# Antibody Fv variants against a bacterial alkylphosphonate uptake protein

Target, bacterial alkylphosphonate uptake protein: METKDCNGNILQAGDTVQPIKDLAVKGSSQVFKKGEAIKKIRLTDDPELVEIKGVYLRTEFLKKRK

Starting Fv, with heavy (HC) and light (LC) chains each numbered sequentially: VH: QVQLVQSGAEVKKPGASVKVSCKASGYTFTRSTMHWVRQAPGQGLEWMGYIYIRQGDTKYAQNFQDRVTMTRDTSISTAYMELSRLRSDDTAVYYCARYSAFPNDLNWKVYWGQGTTVTVSS VL: DIVMSQSPSSLSASVGDRVTITCKSSQSLLDSSYGINFLAWYQQKPGKSPKLLIYWASTLESGVPDRFSGSGSGTDFTLTISSLQPEDFATYYCQQEYNGNTFGQGTKLEIK

Modelled complex:
């Protein structure tokens, strides 16, 4: 049950990721731009999802940063 | 199928509080944001605020900030809106509406509850 | 708070007409970095819950007929119904989603 980025790299809570495309949510102005650093991710019980500030992000759209 | 079923009509006196429930089914409750919107008789829609279901973070409209509390109970998939210090102009239909907390999820339509009529009269 | 103003407040039109409804915000709704305008359009029929038509100014919600379209950017936005149908009798609301989620006052569309 390992959470992995779009390249298969293991993600852990507290990691920094970047979107590989623009990500936006209906009903709010929360946007994550392609290449933007998204810090302090949280893991979920779904290995295909991480969470930041109540918004789920699909790991298929995320690349782990060093 | 997504359903949002709200609690029944309420009659309240000025100065009281009301707590409206919105029970969700047919989707993963914790992957959503719940909005609350009201509509006074013959009037337009008025946004009250929303709650991110997973963490419980809220954002309230300015003119409700000091009177509204939005909560949820994830164990029963239910969101709540409580409005205190009621006055007659709080008479309205109160709606819950579910949004995805999931970016670019074009399959997560916005769904609305059936509405809850709250009447505030002396 | 971002104030949303709709025009007109009401209108009457015939089946088949092209109808436009405008919405103006007190502040820009454009995130220039992403090119997203945080504006939505809702339809509400008497006695019913609202229904989302359009989000991000011009993106149709799933299941909404393509006679509905949205346009505009920044502070000025338009909802267009290209060929009015009898079931389009309703009140229409714009809503900003940039900071909070305030609605416009609504536009009542009556069909002759």
């Amino acid at each position: 049950m390992e959470t992995k980025d779009c390249n298969g790299n293991i993600l852990q809570a507290g990691d920094t990721v970047q979107p590989i495309k623009d990500l936006a949510v209906k009903g709010s102005s929360q946007v994550f731009k392609k290449g933007e650093a998204i810090k302090k991710i949280r893991l979920t019980d779904d290995p295909e999802l991480v969470e930041i500030k109540g918004v789920y992000l699909r790991t298929e759209f995320l690349k782990k940063r060093k | 199928q997504v359903q949002l079923v709200q609690s029944g009509a309420e009659v309240k006196k000025p100065g009281a509080s009301v707590k409206v429930s919105c029970k969700a089914s047919g989707y993963t409750f914790t992957r959503s944001t719940m909005h609350w919107v009201r509509q006074a008789p013959g009037q337009g829609l008025e946004w009250m605020g929303y709650i991110y279901i997973r963490q419980g973070d809220t954002k309230y409209a300015q003119n409700f900030q000091d009177r509204v509390t939005m909560t949820r109970d994830t164990s029963i998939s239910t969101a709540y809106m409580e409005l205190s210090r009621l006055r007659s102009d709080d008479t309205a239909v109160y709606y819950c509406a579910r949004y995805s907390a999931f970016p670019n999820d074009l399959n997560w339509k916005v769904y609305w509850g059936q509405g809850t009529t709250v009447t505030v009269s002396s | 708070d971002i104030v949303m103003s709709q025009s007109p407040s009401s209108l009457s039109a015939s089946v088949g007409d092209r109808v436009t409804i405008t919405c103006k915000s007190s502040q820009s709704l454009l995130d220039s970095s992403y090119g997203i305008n945080f504006l939505a359009w809702y339809q509400q029929k008497p006695g019913k819950s609202p229904k989302l038509l359009i989000y991000w100014a011009s993106t149709l919600e799933s299941g909404v007929p393509d006679r509905f379209s949205g346009s505009g950017s920044g502070t000025d936005f338009t909802l267009t119904i290209s060929s009015l149908q009898p079931e389009d009798f309703a009140t229409y609301y714009c809503q900003q989603e940039y900071n909070g989620n305030t609605f416009g006052q609504g536009t009542k569309l009556e069909i002759k």

All structures and binding effects were computed, not measured, and may be mistaken.

## CDR-H3 and the light-chain contacts

The HC N104W mutant was predicted to engage the target less strongly than the template, the best design so far and here the starting Fv. In CDR-H3, the asparagine had hydrogen-bonded to the backbone of target D22 and A24 and rested against L23. The mutant could not be placed reliably, perhaps because tryptophan was too bulky to sit so near the backbone.

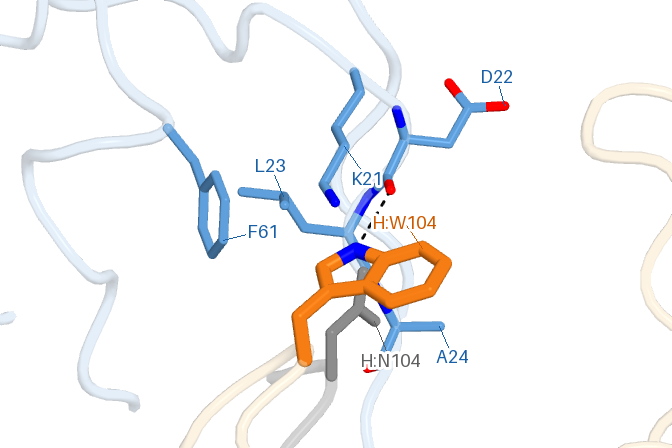
HC N104W, with the old side chain in gray, the new one in orange, and target D22, L23, A24 and F61 in blue. Here and below, any dashes link polar atoms that lie close in one sampled model; the description keeps to bonds found in a majority of the models.

For predicted binding, HC Y99I was detrimental. This CDR-H3 tyrosine had lain against target K26 and G27, and no dependable complex emerged with isoleucine. A short, branched side chain probably could not cover the loop as the flat ring had.

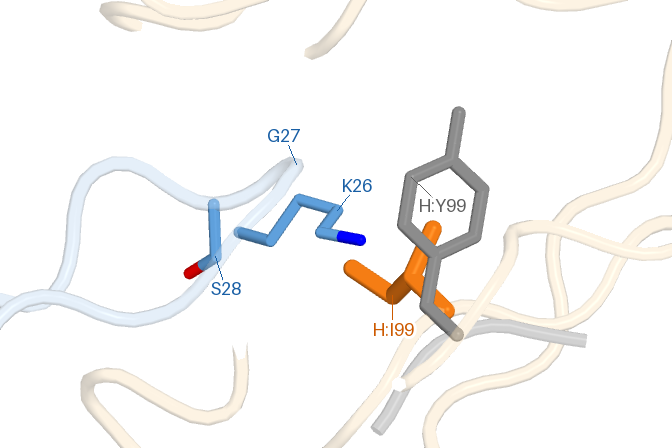
HC Y99I beside target K26, G27 and S28.

LC Y34S made little difference to modelled complex formation, so the template was kept. In CDR-L1, serine still touched target D22 and V31 but gave up packing on F32 and K33 and hydrogen bonds to E36 and the K33 backbone. Changes elsewhere, including a new salt bridge from HC R31 to target D45, may have offset these losses.

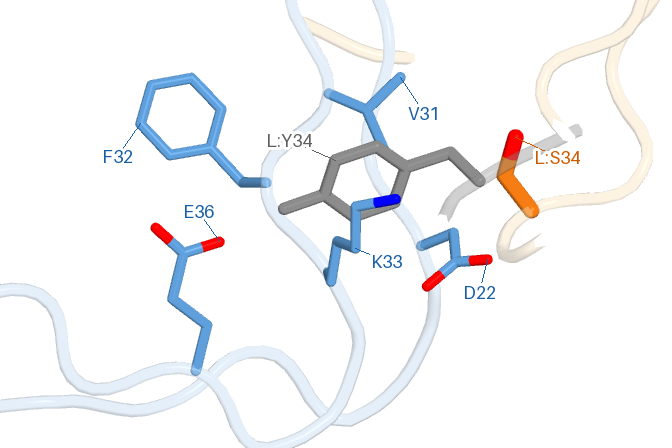
LC Y34S beside target D22, V31, F32, K33 and E36.

Following HC R31H/P103W/N104H, the Fv was expected to bind about as strongly as before, and the set was not adopted. In CDR-H1, H31 lost the salt bridge to target D46. In CDR-H3, W103 reached target Q30 and F32, while H104 kept the backbone-to-backbone bond with target A24 and touched F61. Gains and losses may have cancelled, but no substitution was tested alone.

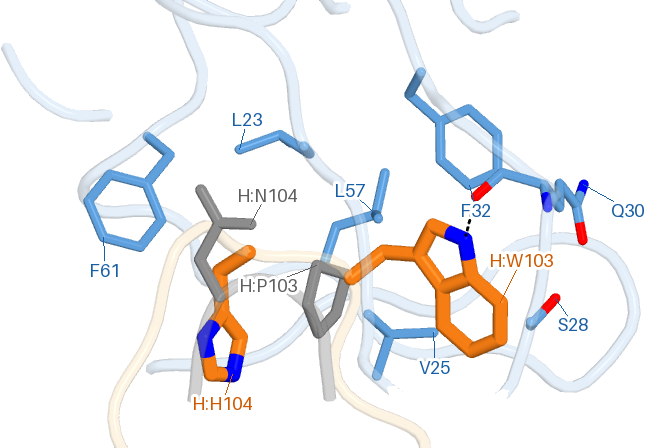
HC P103W/N104H among target L23, V25, Q30, F32, L57 and F61.

The LC E61V mutant engaged the target less strongly than the template in the prediction. The CDR-L2 glutamate had formed a salt bridge with target K26, which valine cannot do. That loss was the likely cause, although the mutant's position on the target was uncertain.

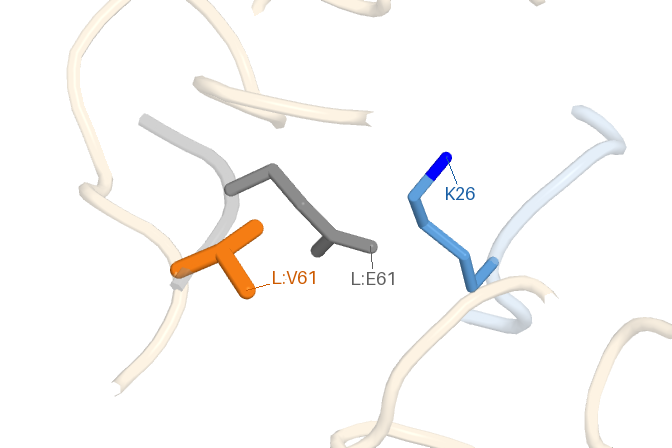
LC E61V beside target K26.

## CDR-H2 and the surrounding loops

HC Q55T was beneficial for predicted binding, and this mutant became the template. The CDR-H2 threonine stayed against target K53 but lacked glutamine's hydrogen bond to the G54 backbone. Elsewhere, HC Y52 gained a hydrogen bond to target Q30 and HC R31 a salt bridge to target D45, though HC R54 came near the like-charged target R42 and HC P103 left target Y56. The shorter side chain may have helped indirectly, by letting nearby loops settle differently.

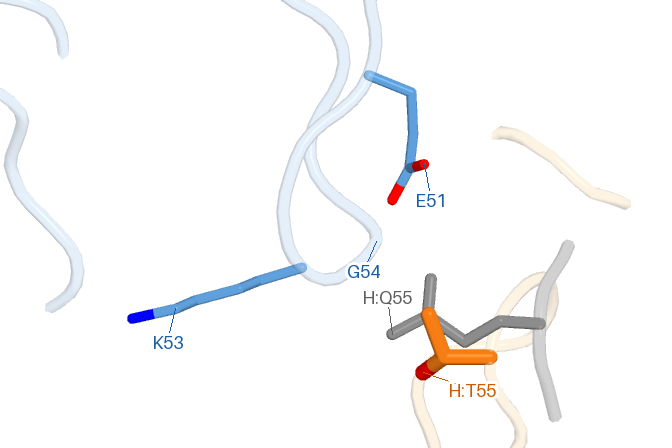
HC Q55T beside target E51, K53 and G54.

HC N104D brought a loss in computed binding. In this template the asparagine had hydrogen-bonded to the target A24 backbone through both its side chain and its main chain. Aspartate has nearly the same shape but is charged and lacks the amide donor. Either difference could have mattered, and there was no trustworthy model of the complex to distinguish them.

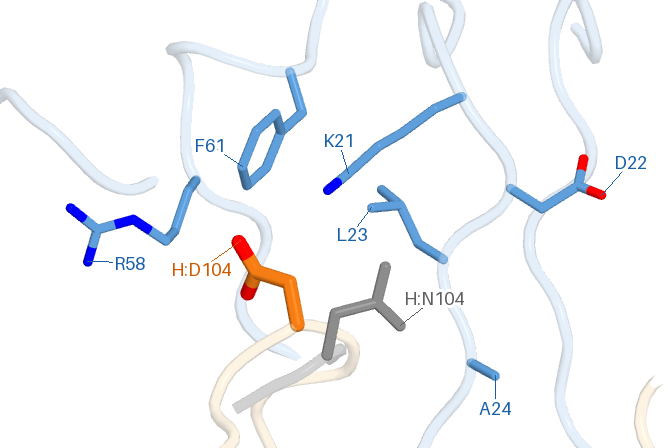
HC N104D beside target D22, L23, A24, R58 and F61.

Following HC Y50T/V110Q with LC S33W, predicted binding was far weaker, and the Fv had no well-defined placement. The original residues had only grazed the target: HC Y50 (CDR-H2) at G27 and S28, HC V110 (CDR-H3) at K26, and LC S33 (CDR-L1) at K33. Such faint contacts did not explain so large a loss.

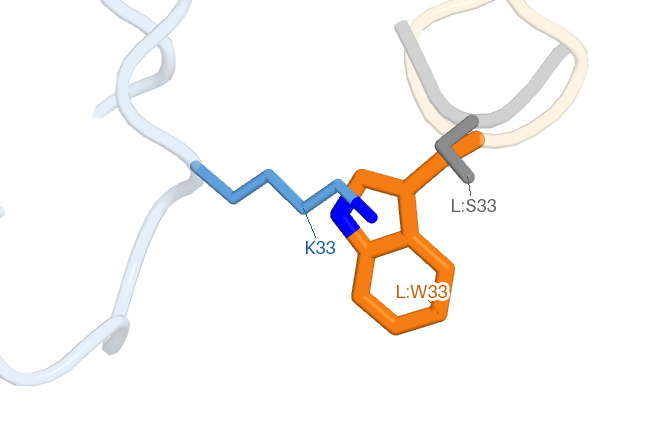
LC S33W beside target K33.

The mutant combining HC P103L/N104V with LC N101Q was predicted to engage the target far less strongly than the template. HC P103 had nestled among target L23, A24, V25, V55 and L57, while HC N104 and LC N101 had bonded to the backbone of target A24 and G27, respectively. Disturbing these close fits together may have been too much, but without a reliable structure the cause remained open.

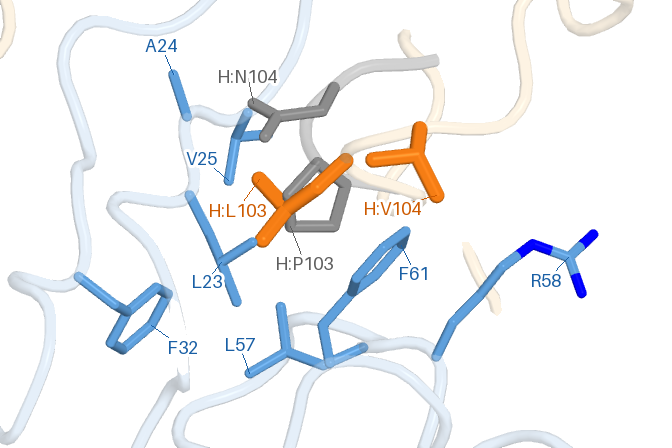
HC P103L/N104V among target L23, A24, V25, L57 and F61.

For modelled binding, HC T30Y/N104Y with LC F38W was strongly detrimental. HC T30 had only brushed target Y56, HC N104 had held the target A24 backbone, and LC F38 in CDR-L1 had covered target S28, S29 and V31. Every substitution added bulk, so crowding was plausible, though no convincing complex was obtained to show it.

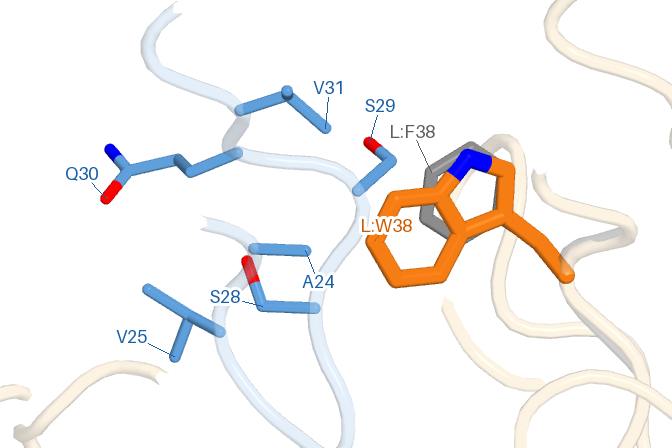
LC F38W beside target S28, S29, Q30 and V31.

## Around the target's K26–K33 loop

LC Y34S, now on the template carrying HC Q55T, gave a large predicted gain in complex formation and was carried forward. Serine kept the contact with target V31 and lost those with D22 and K33, while neighbouring LC S33 came to rest on target K33. The tyrosine already lacked its earlier hydrogen bonds in this template, so removing it may have cost less than before. The contacts did not account for the size of the gain, but the two tests showed that a substitution's effect can depend on its background.

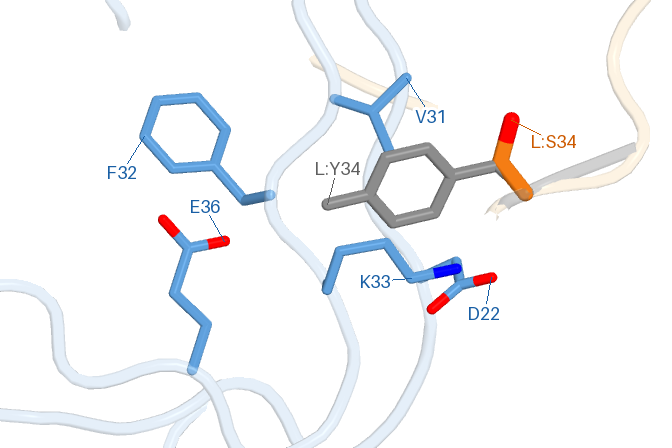
LC Y34S with target D22, V31, F32, K33 and E36.

Following HC R54T with LC F38A/E97L, the Fv was expected to bind far more weakly. HC R54 in CDR-H2 had formed a salt bridge with target E51, LC F38 had lain over target S28 and S29, and LC E97 in CDR-L3 had bonded to the backbone of target G27 and S29. The mutant's orientation was unresolved, and any of the lost side chains could have contributed.

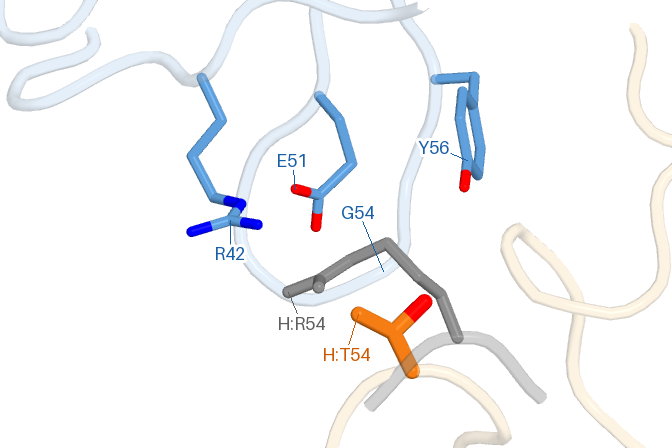
HC R54T, overlaid on the template's pose, beside target R42, E51, G54 and Y56.

The LC N101T mutant was computed to engage the target far less strongly than the template. This CDR-L3 asparagine had hydrogen-bonded to the backbone of target G27, whereas threonine made no lasting contact. Its hydroxyl probably could not reach as far as the amide.

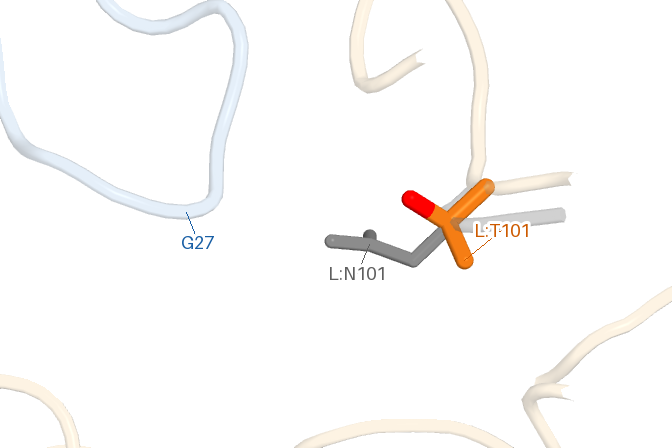
LC N101T beside target G27.

For predicted binding, the framework substitution LC Y55A was highly detrimental. Alanine still touched target K26, and LC W56 gained a contact with that lysine too. The contacts alone thus did not explain the loss, but a methyl group presumably covered much less of the lysine's long side chain than the ring had.

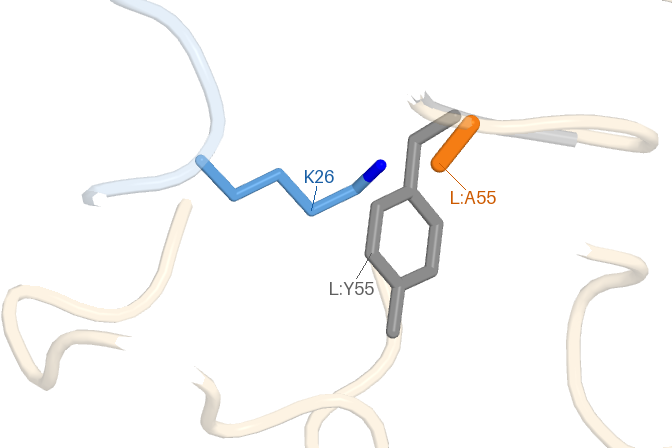
LC Y55A beside target K26.

HC H35Y caused a large loss in modelled binding. The CDR-H1 tyrosine kept histidine's packing against target G27 and added a hydrogen bond to its backbone, but LC N101 lost its own bond to that glycine. Together with LC N101T, this suggested that the asparagine's bond was important and not easily replaced.

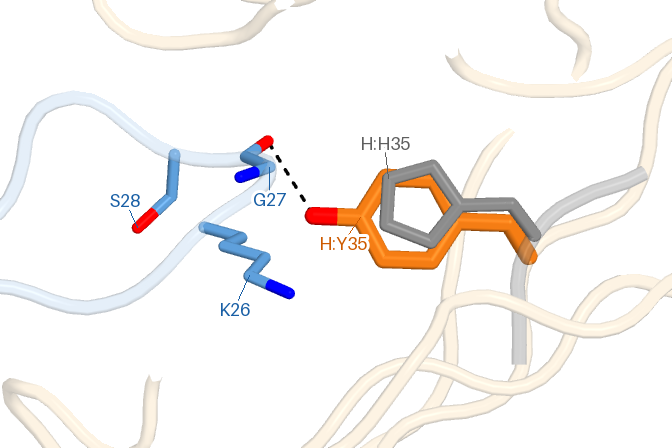
HC H35Y beside target K26, G27 and S28.

## CDR-H3 between the target's loop and strands

Following HC T30I/F102I/P103A, predicted binding was far stronger, and the mutant became the template. HC I30, like the threonine, scarcely reached target Y56, and HC I102 kept the phenylalanine's contacts with target strand residues L49 and Y56. HC A103 let go of target V25, V55 and L57 but formed a main-chain hydrogen bond with Y56, possibly using the backbone NH that proline lacks. HC W108 also settled against target K26. CDR-H3 may have seated better overall, but no single substitution could be credited.

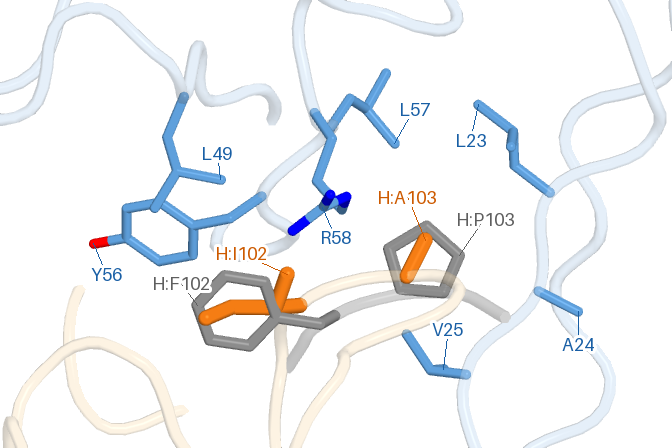
HC F102I/P103A among target L23, A24, V25, L49, Y56 and L57.

The HC A103P/W108D mutant was predicted to engage the target more strongly than the template, and both substitutions were kept. Proline traded the bond with target Y56 for renewed packing on V25, V55 and L57. HC D108 retained tryptophan's main-chain bond to target K26 and added a salt bridge to it, while HC N104 shifted from target L23 and A24 towards R58 and F61. The extra charge pair and the restored hydrophobic contact could both have helped, but their effects were not separated.

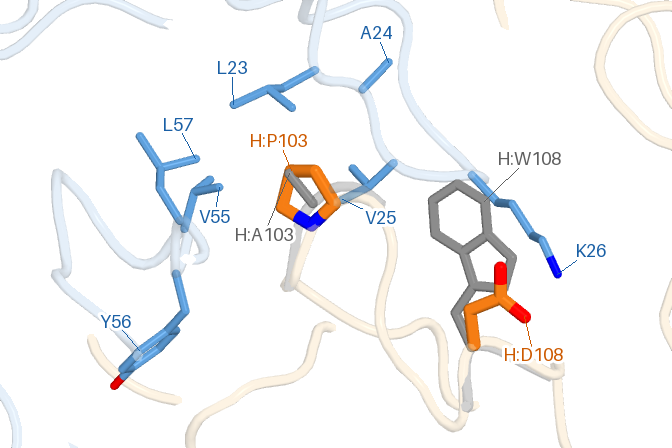
HC A103P/W108D among target L23, A24, V25, K26, V55, Y56 and L57.

## The whole interface

The best design carried HC T30I/Q55T/F102I/W108D and LC Y34S, and was predicted to bind far more strongly than the starting Fv, with a confidently modelled interface.

Its sequence: VH: QVQLVQSGAEVKKPGASVKVSCKASGYTFIRSTMHWVRQAPGQGLEWMGYIYIRTGDTKYAQNFQDRVTMTRDTSISTAYMELSRLRSDDTAVYYCARYSAIPNDLNDKVYWGQGTTVTVSS VL: DIVMSQSPSSLSASVGDRVTITCKSSQSLLDSSSGINFLAWYQQKPGKSPKLLIYWASTLESGVPDRFSGSGSGTDFTLTISSLQPEDFATYYCQQEYNGNTFGQGTKLEIK

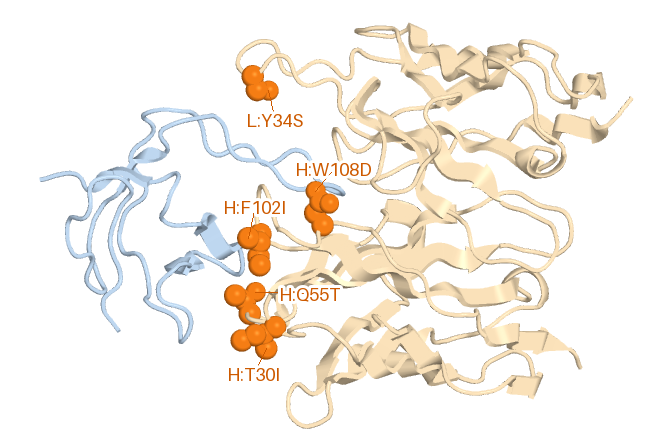
The whole complex, with the target in pale blue, the Fv in pale orange and side chains that differ from the start as orange spheres.

The predictions favored a binder that enclosed target K26 and G27. The lysine was best served by acidic side chains at LC 61 and probably HC 108, with aromatic cover from LC Y55 and HC Y99. At the glycine, they favored the amide of LC N101, with histidine rather than tyrosine at HC 35.

On the target's hydrophobic patch and strands, the best model used compact nonpolar residues, HC I102 and P103, although HC 103 also accepted alanine or tryptophan in combinations. HC R31 and R54 supplied positive partners for target D45 and E51. Small polar residues were favored at HC 55 and, once that threonine was present, at LC 34.

The predictions argued against removing charge or ring cover around target K26, disturbing the bond from LC N101 to target G27, and replacing HC N104 with tryptophan or aspartate. Histidine was the only replacement tolerated at HC 104, and it was tested only alongside other substitutions.